Client: A tyrosine on one of the target's strands sits between binder helices 2 and 4. The target is a bacterial Phage-Barnase-EndoU-ColicinE5/D-RelE like nuclease 2 domain-containing protein.

Target sequence: MDTVISVDGVPIRLTEERWFHIVENLDDMAGHYDDVLETVADPDLVLPGYRGSLIAVRNYGRKRYLFAIYRQVSCDDGFVITAYFDSKINRKRAIWKKT

Starting minibinder, our initial template: DENDEEYIKKFKKMIRAFLKRLKKIAKEDEEAELIYAESFFHQFKRFLNDLSKKALLKILKILSNMPTEYKEAIEYLMKLVEDRIEEQ

Predicted structure:
């Protein structure tokens, strides 16, 4: 299990069990474990997600954006829900942007 | 065309199945609800990628007329459709 600090200063966990489920359902995510952690810790922007979840987005070039969806349970705890690549992003919805 | 209506049938089947299972999971475990919902949202975004703007507007209208049960899920699905329309 690895933990990184979100843009809000919250520790976000990525467990091995969660990671295996992500890769099991999304084959193209295999090999991108560290990229998911990097995206949560150092995104280009953050979007609002479903029911208060957050979406960290980082540009990996060639119109590949890594989306890491996470939940902040408290100021001291959070976890990664899932992650995937997408070529499209709605920047208008961002609630945080890297300066 | 006849193929123009196949996406509506597929859409309705997807949404009906999703809301039914979401309701069941949500009664027992909020974290499980979020995990299941995010898996569906990813699948739904991919379904939308191949649709014309006309088709997306039709789907948006159908979503807006759905019953208010699970309003948050329906509103988020509408947001995903709206985002795809704006990308057109």
């Amino acid at each position: 299990m690895d933990t990184v600090i979100s843009v809000d200063g919250v520790p976000i966990r990525l467990t091995e069990e969660r990671w295996f489920h992500i890769v099991e359902n999304l084959d193209d995510m295999a090999g991108h474990y560290d990229d998911v952690l990097e995206t949560v810790a150092d995104p280009d922007l953050v979007l609002p997600g479903y029911r208060g979840s957050l979406i960290a987005v980082r540009n990996y070039g060639r119109k590949r954006y890594l989306f890491a969806i996470y939940r902040q349970v408290s100021c001291d705890d959070g976890f990664v829900i899932t992650a995937y690549f997408d070529s499209k992003i709605n920047r208008k919805r961002a609630i945080w942007k890297k300066t | 065309d006849e193929n123009d209506e196949e996406y509506i049938k597929k859409f309705k089947k997807m949404i009906r199945a999703f809301l039914k299972r979401l309701k069941k999971i949500a009664k027992e475990d909020e974290e499980a609800e979020l995990i299941y919902a995010e898996s569906f949202f990813h699948q739904f975004k991919r379904f939308l990628n191949d649709l014309s703007k006309k088709a997306l507007l039709k789907i948006l209208k159908i979503l807006s007329n759905m019953p208010t049960e699970y309003k948050e899920a329906i509103e988020y699905l509408m947001k995903l459709v709206e985002d795809r329309i704006e990308e057109q």

Consultant: Every structure and binding effect we discuss is a computed estimate, presumably sensible but never measured.

Client: What do the binder mutations Glu33→Ala and Tyr76→Phe do?

Consultant: They are predicted to impair binding severely. In the template, Glu33 on helix 2 hydrogen-bonds to target Tyr50 and pairs with target Arg51, while Tyr76 on helix 4 rests against target Gly49 and Tyr50. The variant cannot be placed reliably, so its contacts are unknown.

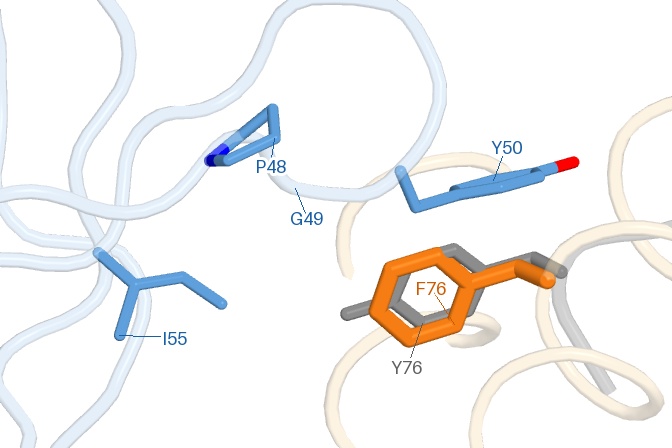
Tyr76→Phe overlaid on the template's pose near target Gly49 and Tyr50, with the old side chain gray, the new orange and target residues blue. These views use one predicted model apiece and draw its polar contacts as dashes; the description keeps to bonds found in a majority of the models.

Client: And Glu38→Pro with Tyr76→Glu?

Consultant: The modelled interaction gets much weaker. Position 38 keeps target Ile69 but loses Ile81, and Glu76 only grazes target Tyr50. Proline may strain helix 2, and glutamate lacks a ring for packing.

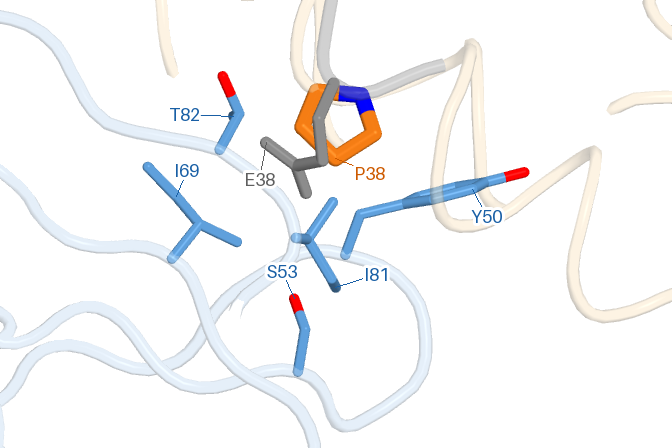
Glu38→Pro near target Ile69 and Ile81.

Client: What about Leu22→Lys with Glu87→Tyr?

Consultant: Predicted binding is essentially unchanged, so the template stays. Helix 1's Lys22 hydrogen-bonds to target Tyr50, which leucine hardly reaches, but nearby target Arg51 may repel it. Tyr87, like glutamate, lies against target Lys88.

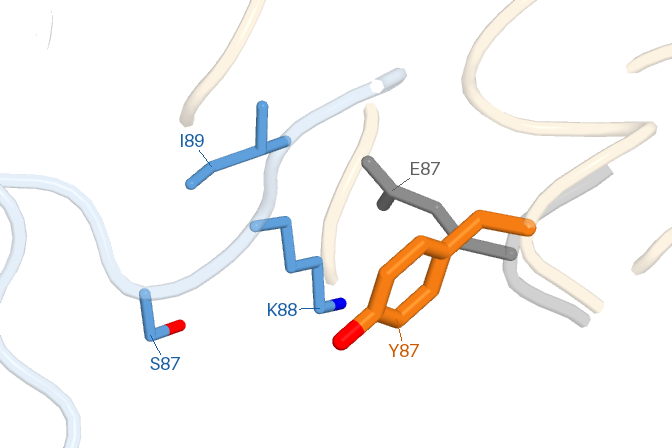
Glu87→Tyr beside target Lys88.

Client: Phe41→Val and Glu82→Arg?

Consultant: Predicted affinity decreases. The smaller valine gives up phenylalanine's contact with target Tyr50, and reversing the charge at 82 removes a salt bridge to target Arg93. Either loss could be responsible.

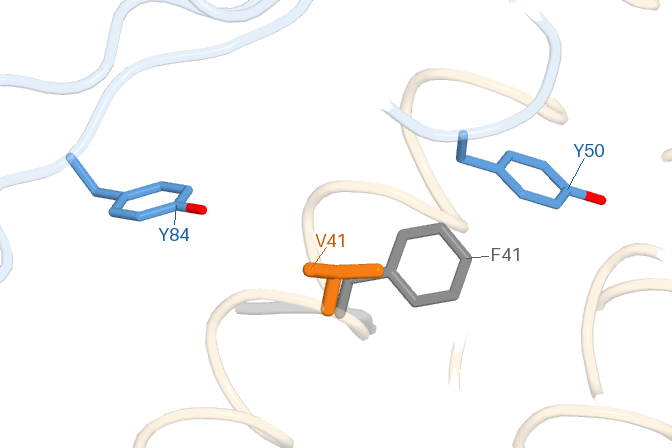
Phe41→Val with target Tyr50 and Tyr84.

Client: How do Asp83→Trp and Glu86→Leu fare?

Consultant: They are predicted to destabilize the complex. Both helix 4 positions lose their hydrogen bonds to target Asn90, and tryptophan touches target Arg93 without aspartate's salt bridge. This patch seems to prefer polar partners.

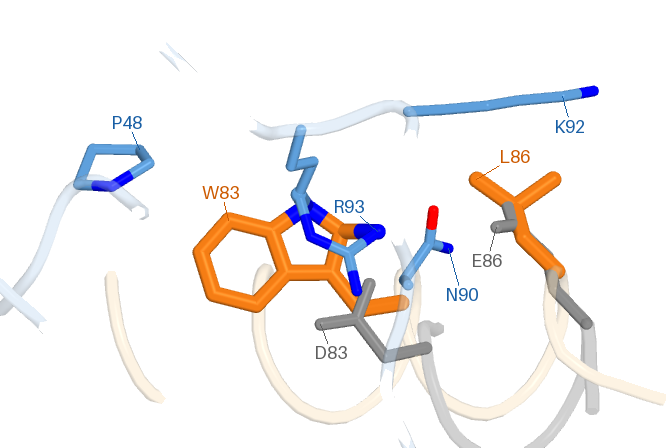
Asp83→Trp and Glu86→Leu near target Asn90 and Arg93.

Client: Glu30→Gln with Glu87→Arg?

Consultant: Predicted binding is reduced. Neutral Gln30 gives up the salt bridges to target Arg51 and Arg71. Arg87 still touches target Lys88, though now with a like charge. Poorer charge matching is a plausible cause.

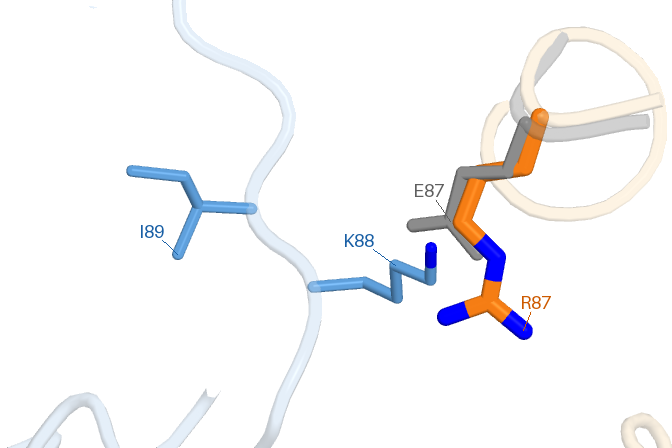
Glu87→Arg beside target Lys88 and Ile89.

Client: What happens with Glu31→Asp and Lys79→Gly?

Consultant: The modelled interaction weakens. Asp31 stays against target Phe79 and gains a salt bridge to target Arg71. However, the binder's Gly79 loses lysine's hydrogen bond to the target's Pro48 backbone and most contact with Arg93. Glycine may also loosen helix 4.

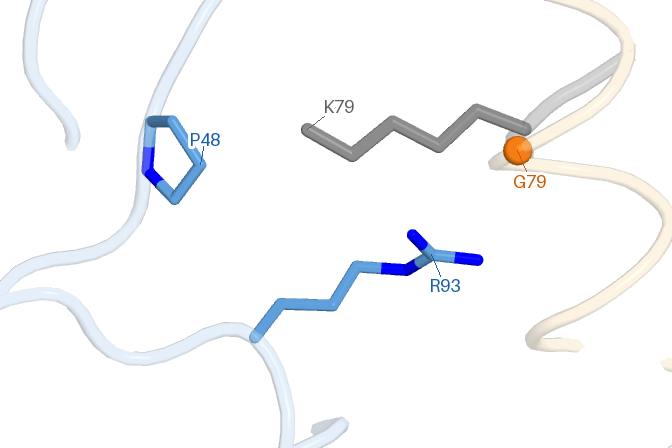
Lys79→Gly near target Pro48 and Arg93.

Client: And Lys79→Glu with Glu87→Ala?

Consultant: Predicted affinity holds about level, and neither mutation is kept. Glu79 replaces a like-charge encounter with target Arg93 by a salt bridge, while Ala87 scarcely reaches target Lys88. Gain and loss may cancel.

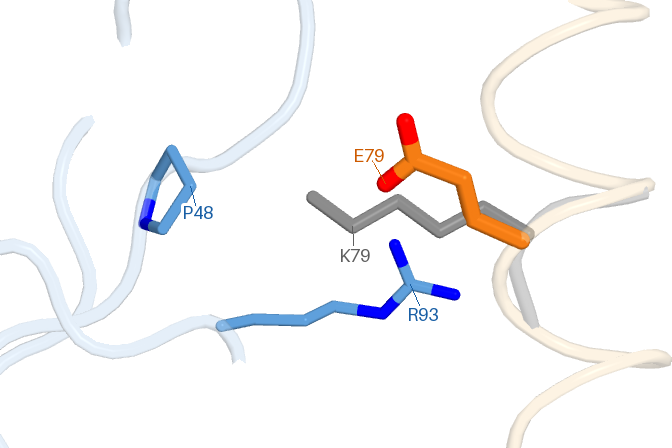
Lys79→Glu near target Pro48 and Arg93.

Client: Glu38→Lys and Arg46→Lys?

Consultant: Predicted binding is greatly reduced. The template's Glu38 lies against target Ile69 and Ile81, and its Arg46 brushes target Phe85. No trustworthy arrangement emerges for the variant, so contacts cannot explain the drop.

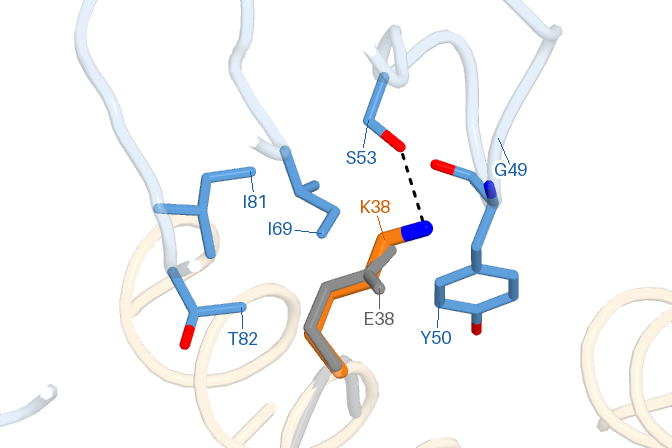
Glu38→Lys with target Tyr50, Ile69 and Ile81.

Client: What of Phe41→Ile with Ala73→Tyr?

Consultant: This pair is predicted to destabilize the complex markedly. Both new side chains meet target Tyr50, but binder Glu33 loses its hydrogen bond to that residue and binder Leu34 its packing there. A bulky ring replacing alanine may crowd the area, though the isoleucine could contribute.

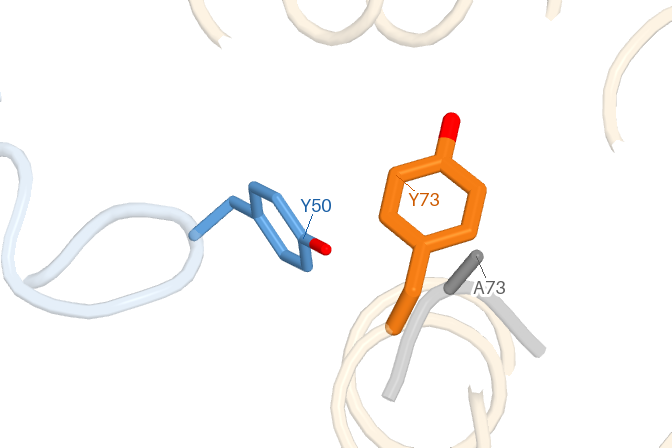
Ala73→Tyr beside target Tyr50.

Client: Glu30→Asp and Tyr76→Lys?

Consultant: They are predicted to impair binding. Asp30 keeps the charge yet loses the bridges to target Arg51 and Arg71, suggesting that reach matters. Lys76 hydrogen-bonds to the target's Pro48 backbone and still touches Gly49, but leaves Tyr50.

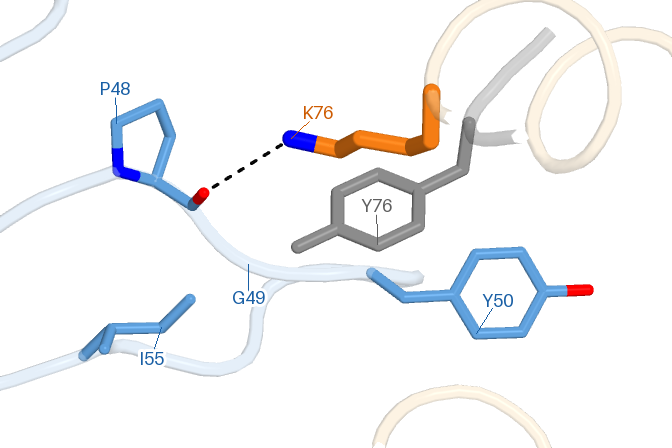
Tyr76→Lys near target Pro48, Gly49 and Tyr50.

Client: How about Lys45→Glu with Glu87→Gln?

Consultant: Predicted affinity decreases sharply. Lys45 forms a salt bridge with target Asp86, whereas Glu45 sets acid against acid. That repulsion probably outweighs Gln87's new hydrogen bond to the target's Ile89 backbone.

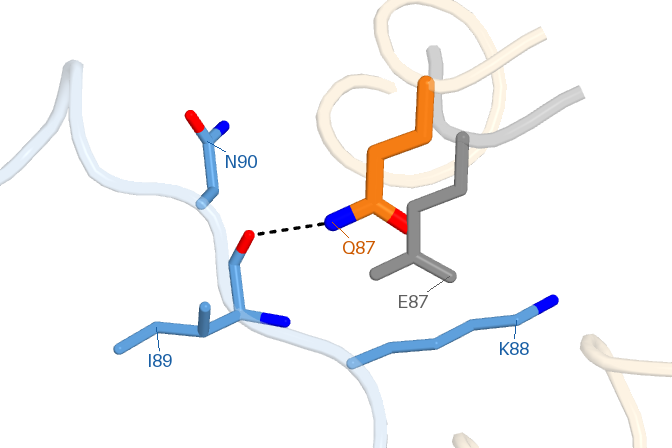
Glu87→Gln beside target Lys88 and Ile89.

Client: Ile35→Phe and Lys79→Met?

Consultant: The modelled interaction gets stronger, and this variant becomes the template. Ile35 touches target Arg18 and Ile81; phenylalanine also reaches the target's His21, Ile22, Asn25 and Thr82, apparently filling a hollow between helix and strand. Nearby, binder Ser39 gains a hydrogen bond to target Asn25. Met79 stays against target Arg93 without lysine's like charge. Either mutation could supply the gain.

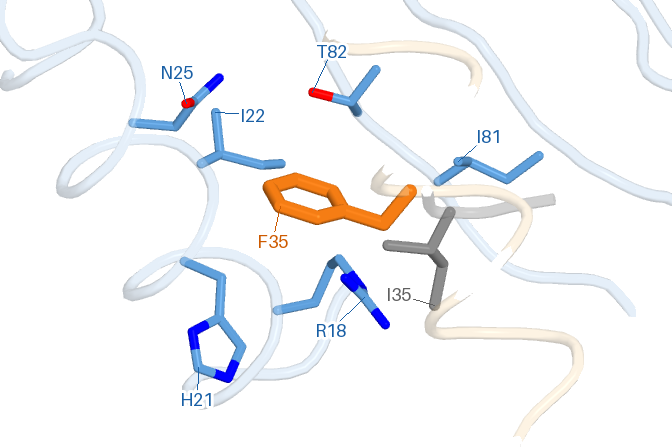
Ile35→Phe among target Arg18, His21, Ile22 and Ile81.

Client: From there, Phe35→Glu and Ser39→Phe?

Consultant: Predicted binding is reduced. Glu35 trades the ring's broad packing for a salt bridge to target Arg18 and a hydrogen bond to target His21. Phe39 touches target Asn25 but loses serine's hydrogen bond. The new contacts apparently fail to compensate.

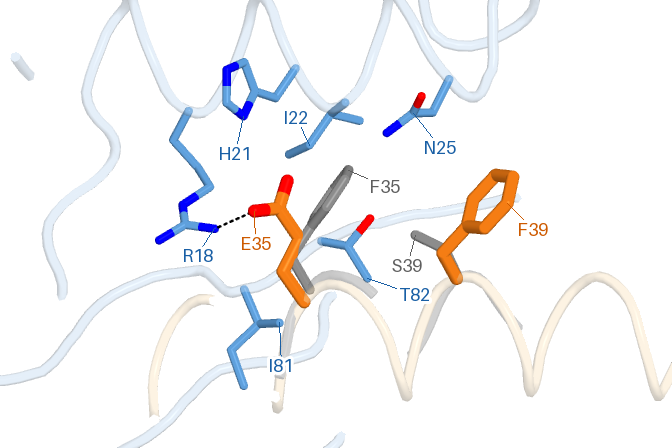
Phe35→Glu and Ser39→Phe near target Arg18, His21 and Asn25.

Client: What about Glu38→Asn with Asn49→Asp?

Consultant: They are predicted to improve binding, and both join the template. Asn38 loses glutamate's hydrogen bond to target Ser53 and only skims target Ile69, Ile81 and Thr82. Position 49 goes from brushing target Lys88 to having no lasting contact, while binder Arg46 gains a salt bridge to target Asp86. The mutated residues' contacts don't explain the gain, though removing a charge beside hydrophobic residues might help.

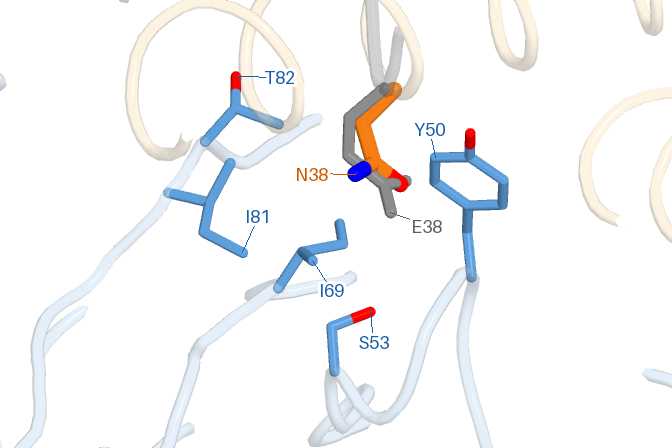
Glu38→Asn near target Ser53, Ile69 and Ile81.

Client: Leu34→Asp and Glu87→Leu?

Consultant: Predicted binding is about the same, so the template stands. Asp34 leaves target Tyr50 but bridges to target Arg51 and Arg71. Leu87 loses a salt bridge to target Lys88, which binder Asp49 picks up. These exchanges seem to balance.

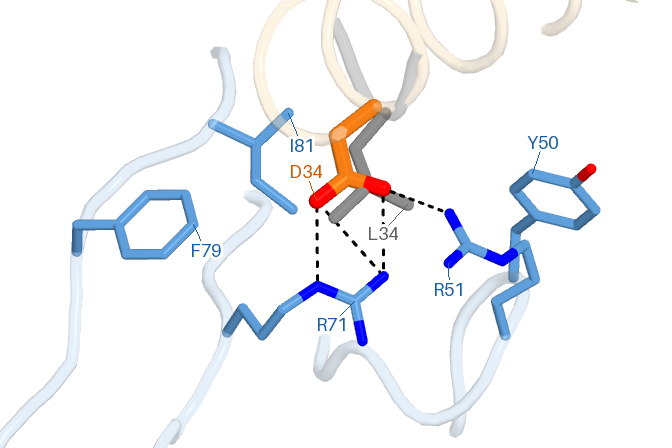
Leu34→Asp near target Tyr50, Arg51 and Arg71.

Client: Which design is best overall?

Consultant: The one carrying Ile35→Phe, Glu38→Asn, Asn49→Asp and Lys79→Met. Its interface is modelled confidently, and its predicted binding is much improved over the start.

Its sequence: DENDEEYIKKFKKMIRAFLKRLKKIAKEDEEAELFYANSFFHQFKRFLDDLSKKALLKILKILSNMPTEYKEAIEYLMMLVEDRIEEQ

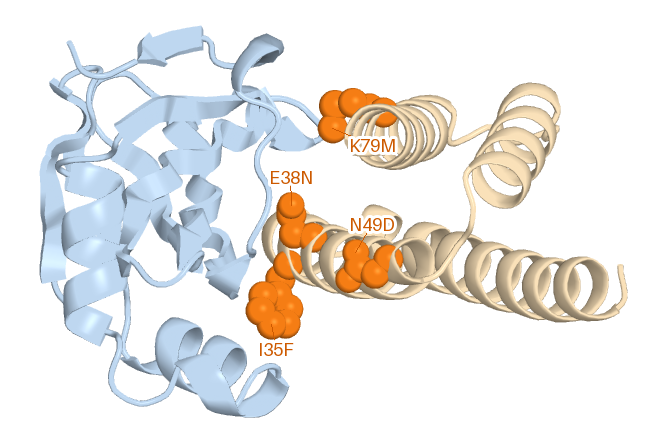
The final complex, with the target pale blue, the binder pale orange and the mutated side chains as orange spheres.

Client: So what does this target want from a binder?

Consultant: The mutations come in pairs, so individual preferences are inferred. The predictions favor binder Phe41 and Tyr76 around target Tyr50, with a small residue at 73. They also favor an aromatic ring at 35 near target His21 and Ile22, a small neutral amide at 38, and methionine at 79 against target Arg93.

Around that core, they favor matched polar partners: binder Glu30 for target Arg71, Glu33 for target Arg51, Lys45 and Arg46 for target Asp86, and Asp83 and Glu86 for the target's Asn90 and Arg93 patch. Binder position 87 appears more tolerant. They disfavor proline or lysine at 38, an acid at 45, glycine at 79, and stripping or crowding the side chains around target Tyr50.